The target was an ArsR family transcriptional regulator from Thiomonas. Its site was a largely helical surface, with a strip of alanines and phenylalanines running from an acidic end toward a hydrophobic patch near the C-terminus.

Target sequence: MHHELPFSSGADRRARATGKLRSTDEDDVAAVFEAAAELFAALSSPMRLSIVCHLREQDMNVQQIANRIGSSQPNTSLHLRQLHQIGIVDRSRSGQSVTYRIRNTFVADLCKIVCPGH

Starting design, a 69-residue minibinder: SHPATPHERDRPARISAVAKQLADLMKEYAREYRQLLGAGEVDLASRRANEYIAEFNKLIDKIKVIRDQ

The predicted pose of the binder on its target:
Amino acid sequence: MHHELPFSSGADRRARATGKLRSTDEDDVAAVFEAAAELFAALSSPMRLSIVCHLREQDMNVQQIANRIGSSQPNTSLHLRQLHQIGIVDRSRSGQSVTYRIRNTFVADLCKIVCPGH
Amino acid sequence: SHPATPHERDRPARISAVAKQLADLMKEYAREYRQLLGAGEVDLASRRANEYIAEFNKLIDKIKVIRDQ
């Protein structure tokens, strides 16, 4: 039953289930702001911000990212896992290499706000 | 070919600090919005939302100023 998109309005489910829309409307809007809070919290680390801004320019593997931000590969991997979990970056495997990228155009538009050098 | 200025080296930390303020603002707004609508205070929720949007825009403008330095 639970078709779960955190950002969906749920209007059809509200009308079908209860006939009242107040609490569902509240939950949908609040969920959007909670998701936005998570995105900005992810960028509240200078290192994660730097990673995101370099990925805006070029898709990269962990070694390339670590070299650009001046960090170790293990530390860089920890931040990339956090960014992936929140939905800021995606990854794909090609052979033995994993390449990271900005997830979608919404995140790319966010990068225009926070990243220098457009 | 110019060396980075102190502002350019500090930009990620400065932007990240404002991003934390944005995260805190959005979290508090979500909490208050839920509380006010649950209490039936629709008009107050709307007025508070406008105040949060105004503060959000100020913080975004602050990021843009830092970004373009």
């Amino acid at each position: 039953m639970h078709h779960e998109l955190p950002f969906s309005s749920g209007a059809d489910r509200r009308a079908r289930a209860t006939g009242k829309l107040r609490s569902t409307d509240e939950d949908d809007v609040a969920a959007v702001f909670e998701a936005a809070a998570e995105l900005f919290a992810a960028l509240s680390s200078p290192m994660r911000l730097s990673i995101v801004c370099h990925l805006r320019e070029q898709d990269m593997n962990v070694q390339q990212i670590a070299n650009r931000i001046g960090s170790s590969q293990p530390n860089t991997s920890l931040h990339l896992r956090q960014l992936h979990q929140i939905g800021i970056v995606d990854r794909s495997r090609s052979g033995q290499s994993v390449t990271y990228r900005i997830r979608n155009t919404f995140v790319a538009d966010l990068c225009k706000i926070v990243c220098p050098g457009h | 070919s110019h060396p980075a200025t102190p502002h350019e080296r500090d930009r990620p930390a400065r932007i990240s600090a404002v991003a934390k303020q944005l995260a805190d603002l959005m979290k508090e707004y979500a909490r208050e919005y839920r509380q006010l609508l649950g209490a039936g205070e629709v008009d107050l929720a709307s007025r508070r939302a406008n105040e949060y949007i105004a503060e959000f825009n100020k913080l975004i403008d602050k990021i843009k100023v830092i970004r373009d330095q």

The binder's first helix lay along the target from Glu26 to Leu49, while its second reached target Phe40 and the stretch from Lys112 to Pro116. All structures and binding outcomes here were computed rather than measured.

## Step 1: G38E

G38E left the score essentially unchanged, and the starting design remained the baseline. Neither glycine nor glutamate at this first-helix position made a lasting target contact, so the added charge apparently had nothing to act on.

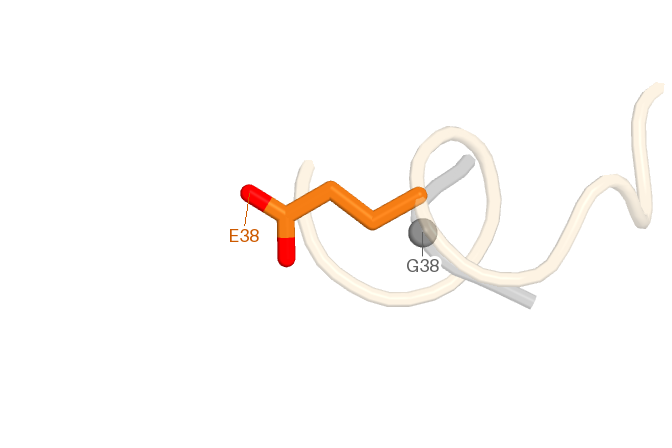
G38E, with the old binder laid onto the new pose, the old residue gray and the new orange; target residues, blue in close-ups, are too distant to appear. Here and below, any dashes link polar atoms that lie close in one sampled model; the text follows the consensus of the predictions, so the two can differ.

## Step 2: L22F+A30L+L37Q

L22F+A30L+L37Q greatly underperformed in silico and was dropped. Binder Phe22 and Leu30 kept their predecessors' partners, but Gln37 only grazed target Glu26. Binder Tyr33, Arg34 and Phe56 also lost their packing. Added bulk may have pushed the helices apart, although no substitution was tested alone.

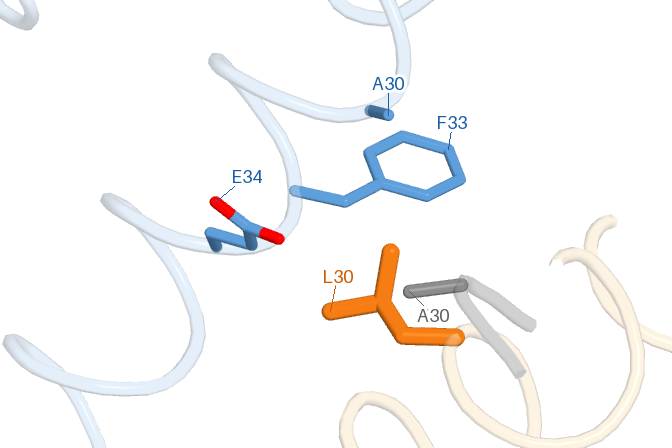
Binder A30L beside target Ala30, Phe33 and Glu34.

## Step 3: Y29I+Y33K+R34Q

Y29I+Y33K+R34Q was inferior by the score, so the baseline held. Binder Ile29 and Lys33 still met target Phe33 and Val29, respectively, while Gln34 barely reached target Ala30, where arginine had packed. Contacts gained elsewhere did not compensate, and the cost could not be assigned to one position.

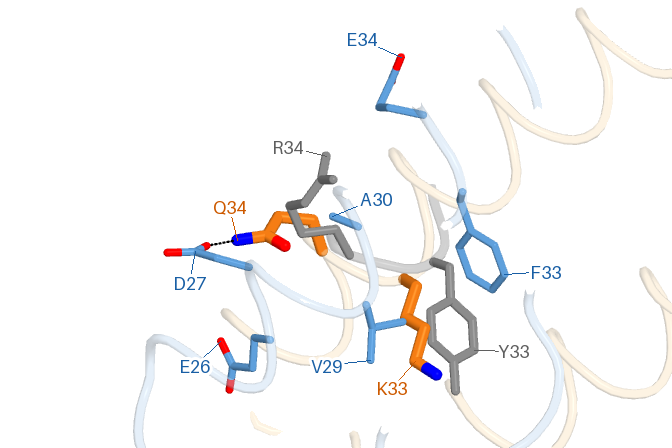
R34Q and Y33K near target Glu26, Val29, Ala30 and Glu34.

## Step 4: M26I

M26I was predicted to weaken binding sharply and was not kept. In the middle of the first helix, methionine had rested on target Phe33 and Ala37, and isoleucine added Ala36 and Phe40. The contacts therefore did not explain the loss. Isoleucine branches next to the backbone, which may have made the fit awkward.

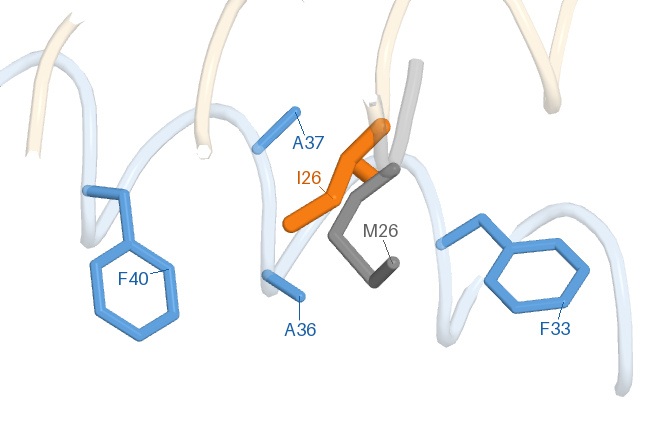
M26I among target Phe33, Ala36, Ala37 and Phe40.

## Step 5: A19R+L22Y

A19R+L22Y was far inferior by the score and was discarded. Binder Ala19 had sat against target Leu43, and binder Leu22 against Phe40, but the variant could not be placed reliably. A long charged side chain and a larger, more polar ring plausibly suited this nonpolar surface poorly.

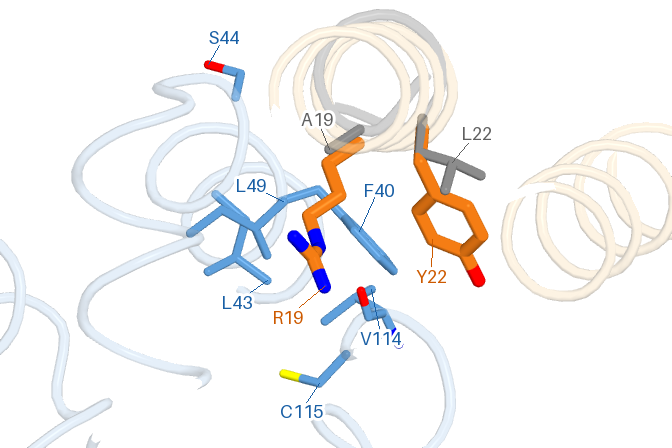
A19R and L22Y laid onto the earlier design's pose, near target Phe40, Leu43, Ser44 and Val114.

## Step 6: M26Y+R34I

M26Y+R34I underperformed the baseline by a wide margin in silico and was set aside. Binder Tyr26 lost methionine's contact with target Phe33 and reached toward the target's N-terminus, hydrogen bonding to His3. Binder Ile34 spread from target Ala30 onto Glu26 and Val29, while binder Leu37 and Phe56 lost their packing. Either substitution could have been responsible.

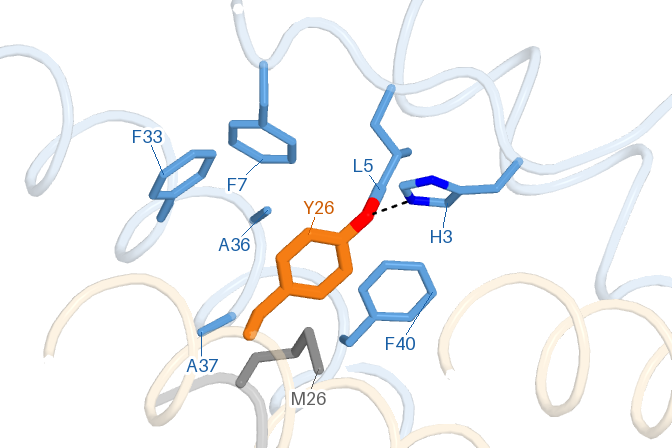
M26Y with target His3, Leu5, Phe33, Ala37 and Phe40.

## Step 7: R34I

R34I alone was also predicted to weaken binding greatly, and the baseline stood. Isoleucine touched target Ala30 as arginine had, while distant binder Arg67 lost its hydrogen bond to the target's Ile113 backbone. With target Glu26, Asp27 and Glu34 nearby, removing a positive charge was a plausible cause.

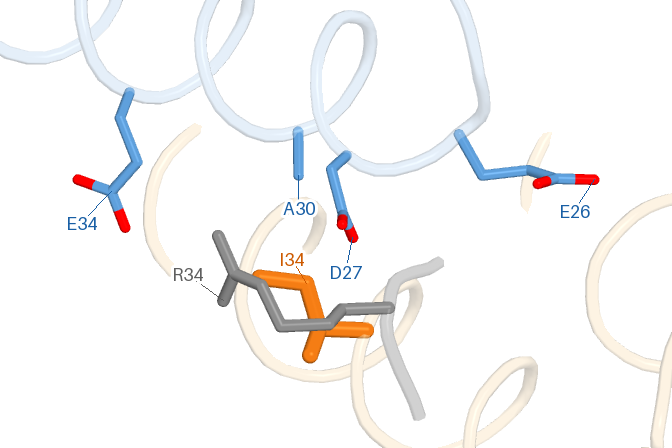
R34I beside target Glu26, Asp27, Ala30 and Glu34.

## Step 8: I63V

I63V scored about level with the baseline and was not adopted. On the second helix, valine preserved isoleucine's packing against target Ile113 and Val114, suggesting that this hydrophobic patch could accept a slightly shorter side chain.

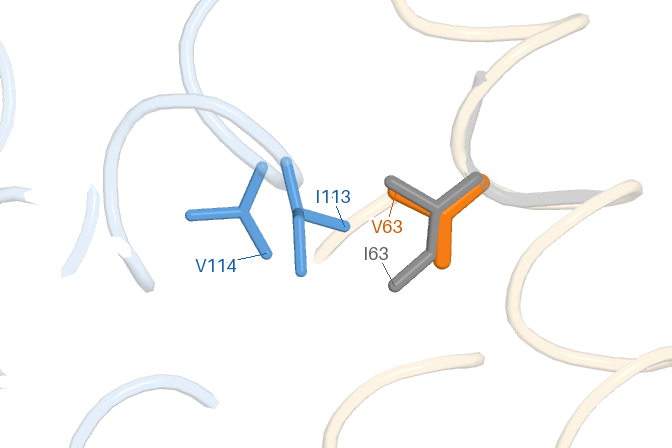
I63V against target Ile113 and Val114.

## Step 9: P12A

P12A was superior by the score and became the baseline. Both residues only brushed target Pro46 and Leu49, and target Val114 exchanged its contact with binder Ile15 for one with Arg67. These shifts explained little. Alanine, which favors helices and has the backbone amide hydrogen that proline lacks, may have steadied the first helix.

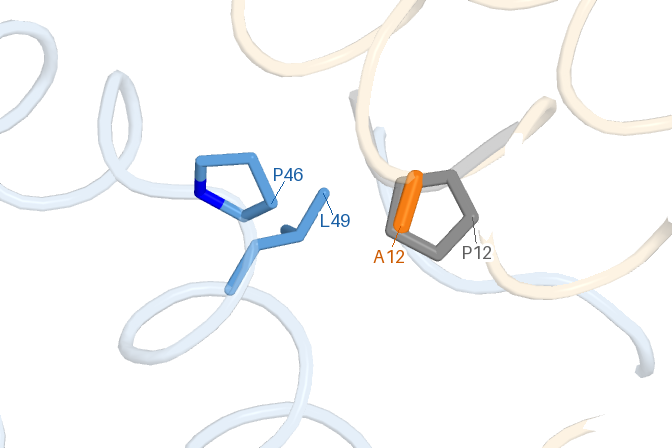
P12A near target Pro46 and Leu49.

## Step 10: A30W

A30W underperformed the new baseline in silico and was dropped. The binder's alanine had lain against target Ala30 and Glu34. Tryptophan exchanged Glu34 for Val29 and Phe33, while binder Tyr33 and Arg34 lost their packing. The same losses had accompanied leucine here, suggesting that bulk kept the neighboring turn off the target.

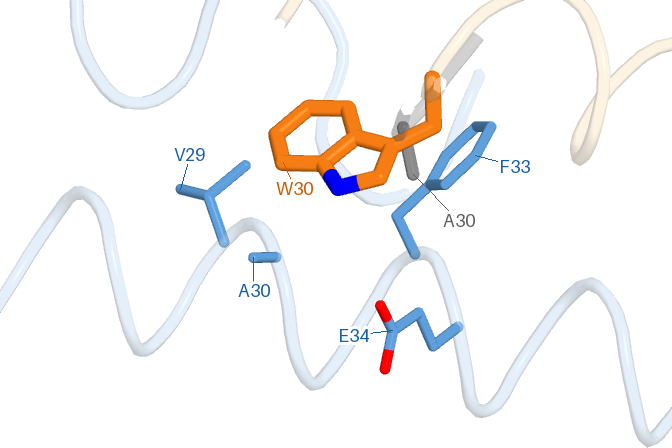
Binder A30W against target Val29, Ala30, Phe33 and Glu34.

## Step 11: A23S+R34K

A23S+R34K made no appreciable difference to predicted binding and was not retained. Binder Ser23 kept alanine's contacts with target Phe40 and Ala41 and hydrogen bonded to the Ala37 backbone. Binder Lys34 lost arginine's packing on target Ala30 and its salt bridge to Glu34. Positive charge alone may have sufficed, or serine may have offset a loss.

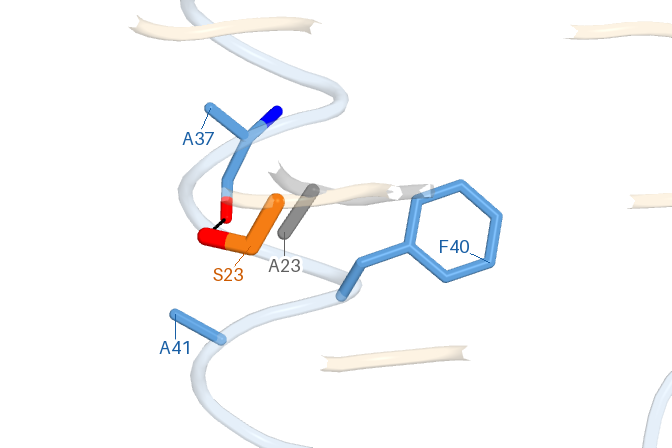
A23S beside target Ala37, Phe40 and Ala41.

## Step 12: K20S

K20S performed on a par with the baseline in silico and was left out. Binder Lys20 by now only skimmed target Ser44, and serine did likewise, so neither length nor charge seemed important there.

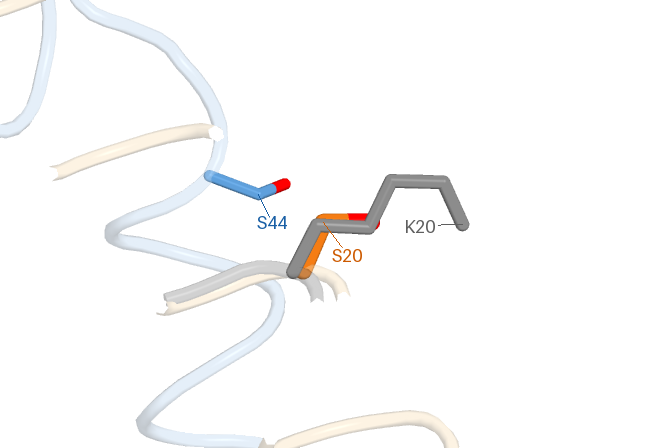
K20S next to target Ser44.

## Step 13: A12E+M26L

A12E+M26L was predicted to strengthen binding, and both substitutions were carried forward. Where alanine had scarcely reached the target, binder Glu12 packed against Leu49 and Ser50 and hydrogen bonded to the latter. Binder Leu26 added target Ala36 and Phe40 to methionine's partners, and binder Ile15 regained target Val114.

Isoleucine at position 26 had touched the same residues and fared poorly, so shape may have mattered: leucine branches farther from the backbone and suits a helix better. Neither substitution could be credited separately.

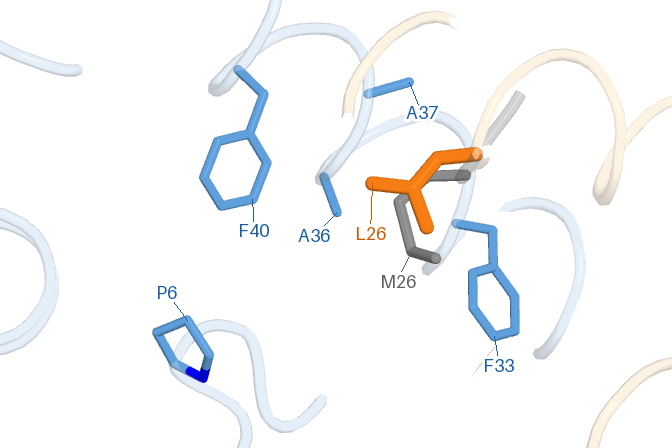
M26L among target Phe33, Ala36, Ala37 and Phe40.

## Step 14: S1L+S16L

S1L+S16L was markedly inferior by the score and was rejected. Binder Ser1, in the N-terminal loop, had hydrogen bonded to target Arg68. Binder Ser16 had bonded to the target's Leu43 backbone while nestling against Ser44 and Pro46. Leucine side chains could supply neither bond and may have caused crowding, but no dependable pose emerged to confirm this.

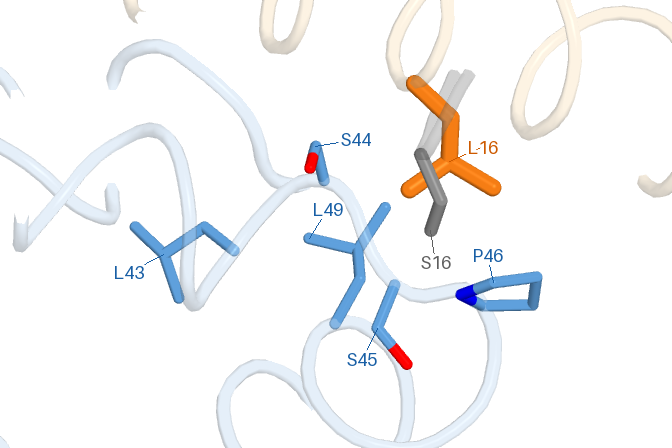
S16L near target Leu43, Ser44, Pro46 and Leu49.

## Step 15: I63E

I63E severely underperformed in silico, leaving the baseline in place. Isoleucine had covered target Ile113 and Val114, whereas the variant's placement was uncertain. Since valine had been tolerated, the likely cost was putting a charge against a hydrophobic patch.

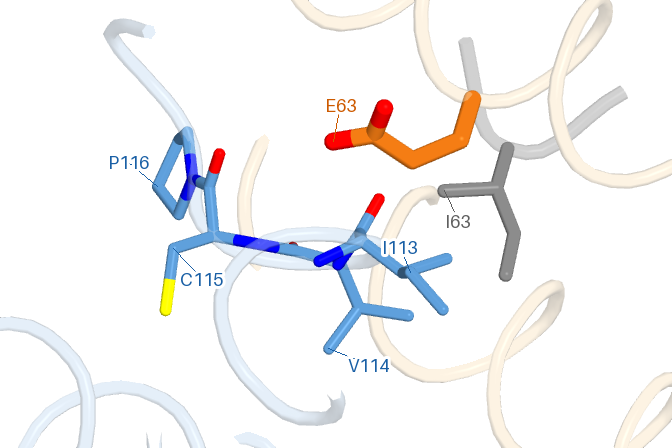
I63E with target Ile113, Val114, Cys115 and Pro116.

## Step 16: P3I+A4L

With P3I+A4L the score hardly moved, and neither substitution was kept. Both binder loop residues had grazed target Arg68. Afterward, Ile3 brushed target Gly70 and Leu4 brushed target Ser50 and His54, probably too lightly for the added hydrophobic surface to count.

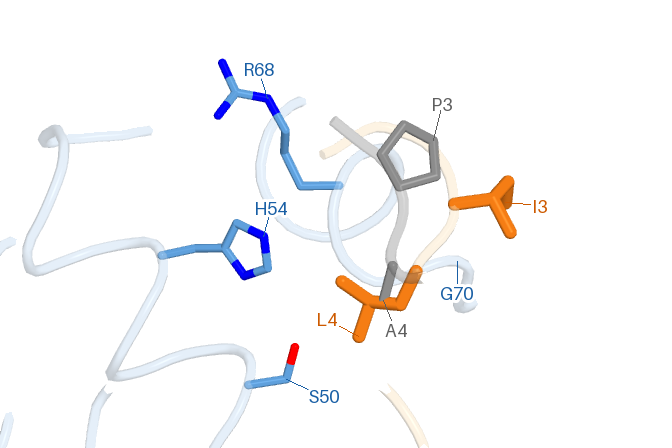
A4L and P3I near target Ser50, His54, Arg68 and Gly70.

## Step 17: Y33R+L37N

Y33R+L37N roughly matched the baseline in silico and was not adopted. Binder Tyr33 had packed against target Glu26 and Val29, and binder Leu37 against Glu26. Arginine now formed a salt bridge to that glutamate, and asparagine hydrogen bonded to its backbone and side chain. These polar bonds may only have repaid the lost packing and the cost of shedding water.

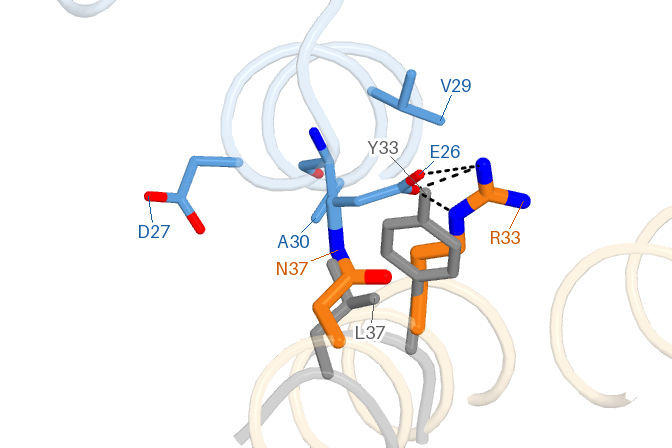
Y33R and L37N beside target Glu26, Asp27, Val29 and Ala30.

## Step 18: Y29G+F56Y+N57I

Y29G+F56Y+N57I outperformed the baseline in silico and replaced it. Binder Gly29 largely gave up tyrosine's contact with target Phe33, but binder Tyr52 on the second helix gained one, perhaps using the vacated room. Binder Tyr56 kept target Phe40 and lost Phe7, while position 57 had no steady contact before or after. Repacking may have helped, though the individual contributions were unresolved.

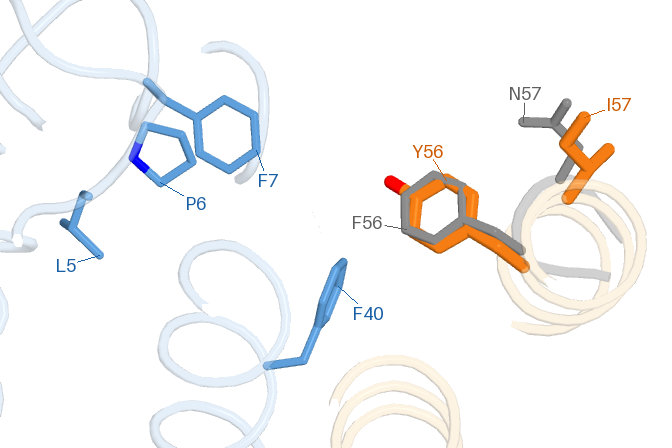
F56Y and N57I with target Leu5, Pro6, Phe7 and Phe40.

## Step 19: A19Q+Y33F+I53Y

A19Q+Y33F+I53Y was predicted to weaken binding drastically and was discarded. Binder Ala19 had fitted against target Phe40, Leu43 and Ser44, while binder Tyr33 and Ile53 had met target Val29 and Phe33, respectively. The variant gave no trustworthy pose. As in step 5, crowding at position 19 was a suspect, but it was not isolated.

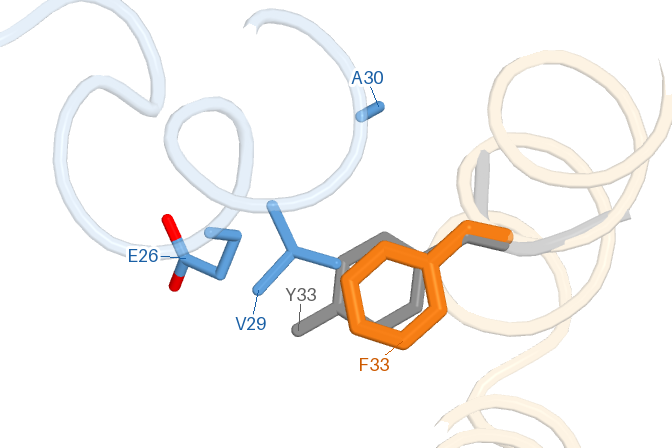
Y33F laid onto the earlier design's pose, near target Glu26, Val29 and Ala30.

## The resulting design

The best design came from step 18 and was far superior to the start by the score. Its net substitutions were P12E+M26L+Y29G+F56Y+N57I, and its interface was predicted with confidence.

Final sequence: SHPATPHERDREARISAVAKQLADLLKEGAREYRQLLGAGEVDLASRRANEYIAEYIKLIDKIKVIRDQ

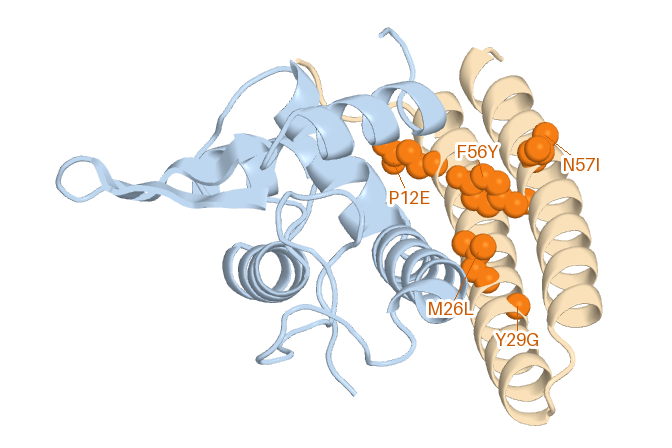
The whole final complex, with the target pale blue, the binder pale orange and side chains that differ from the start as orange spheres.

The predictions favored a hydrophobic center over target Phe33 and Phe40, supplied by binder Leu22, Leu26, Tyr52, Ile53, Tyr56 and Ile60. Small residues at binder positions 19, 23 and 30 appeared to let the helices sit close, with serine tolerated at 23 alongside R34K. Binder Ile15 and an aliphatic residue at 63, either isoleucine or valine, covered the patch around target Val114, and binder Arg67 bonded to the target backbone nearby.

Toward the edges, the favored binder side chains were polar: serines at 1 and 16, glutamate at 12 within reach of target Ser50, and a positive residue at 34 facing the acidic end of the site.

The clearest things to avoid, from single substitutions, were proline at binder position 12, isoleucine at 26 or 34, tryptophan at 30 and glutamate at 63. Combined substitutions also cast doubt on larger residues at 16, 19 and 22. Overall, the predictions favored a close, uncrowded nonpolar fit with compatible charges at its rim, and extra contacts alone did not ensure an improvement.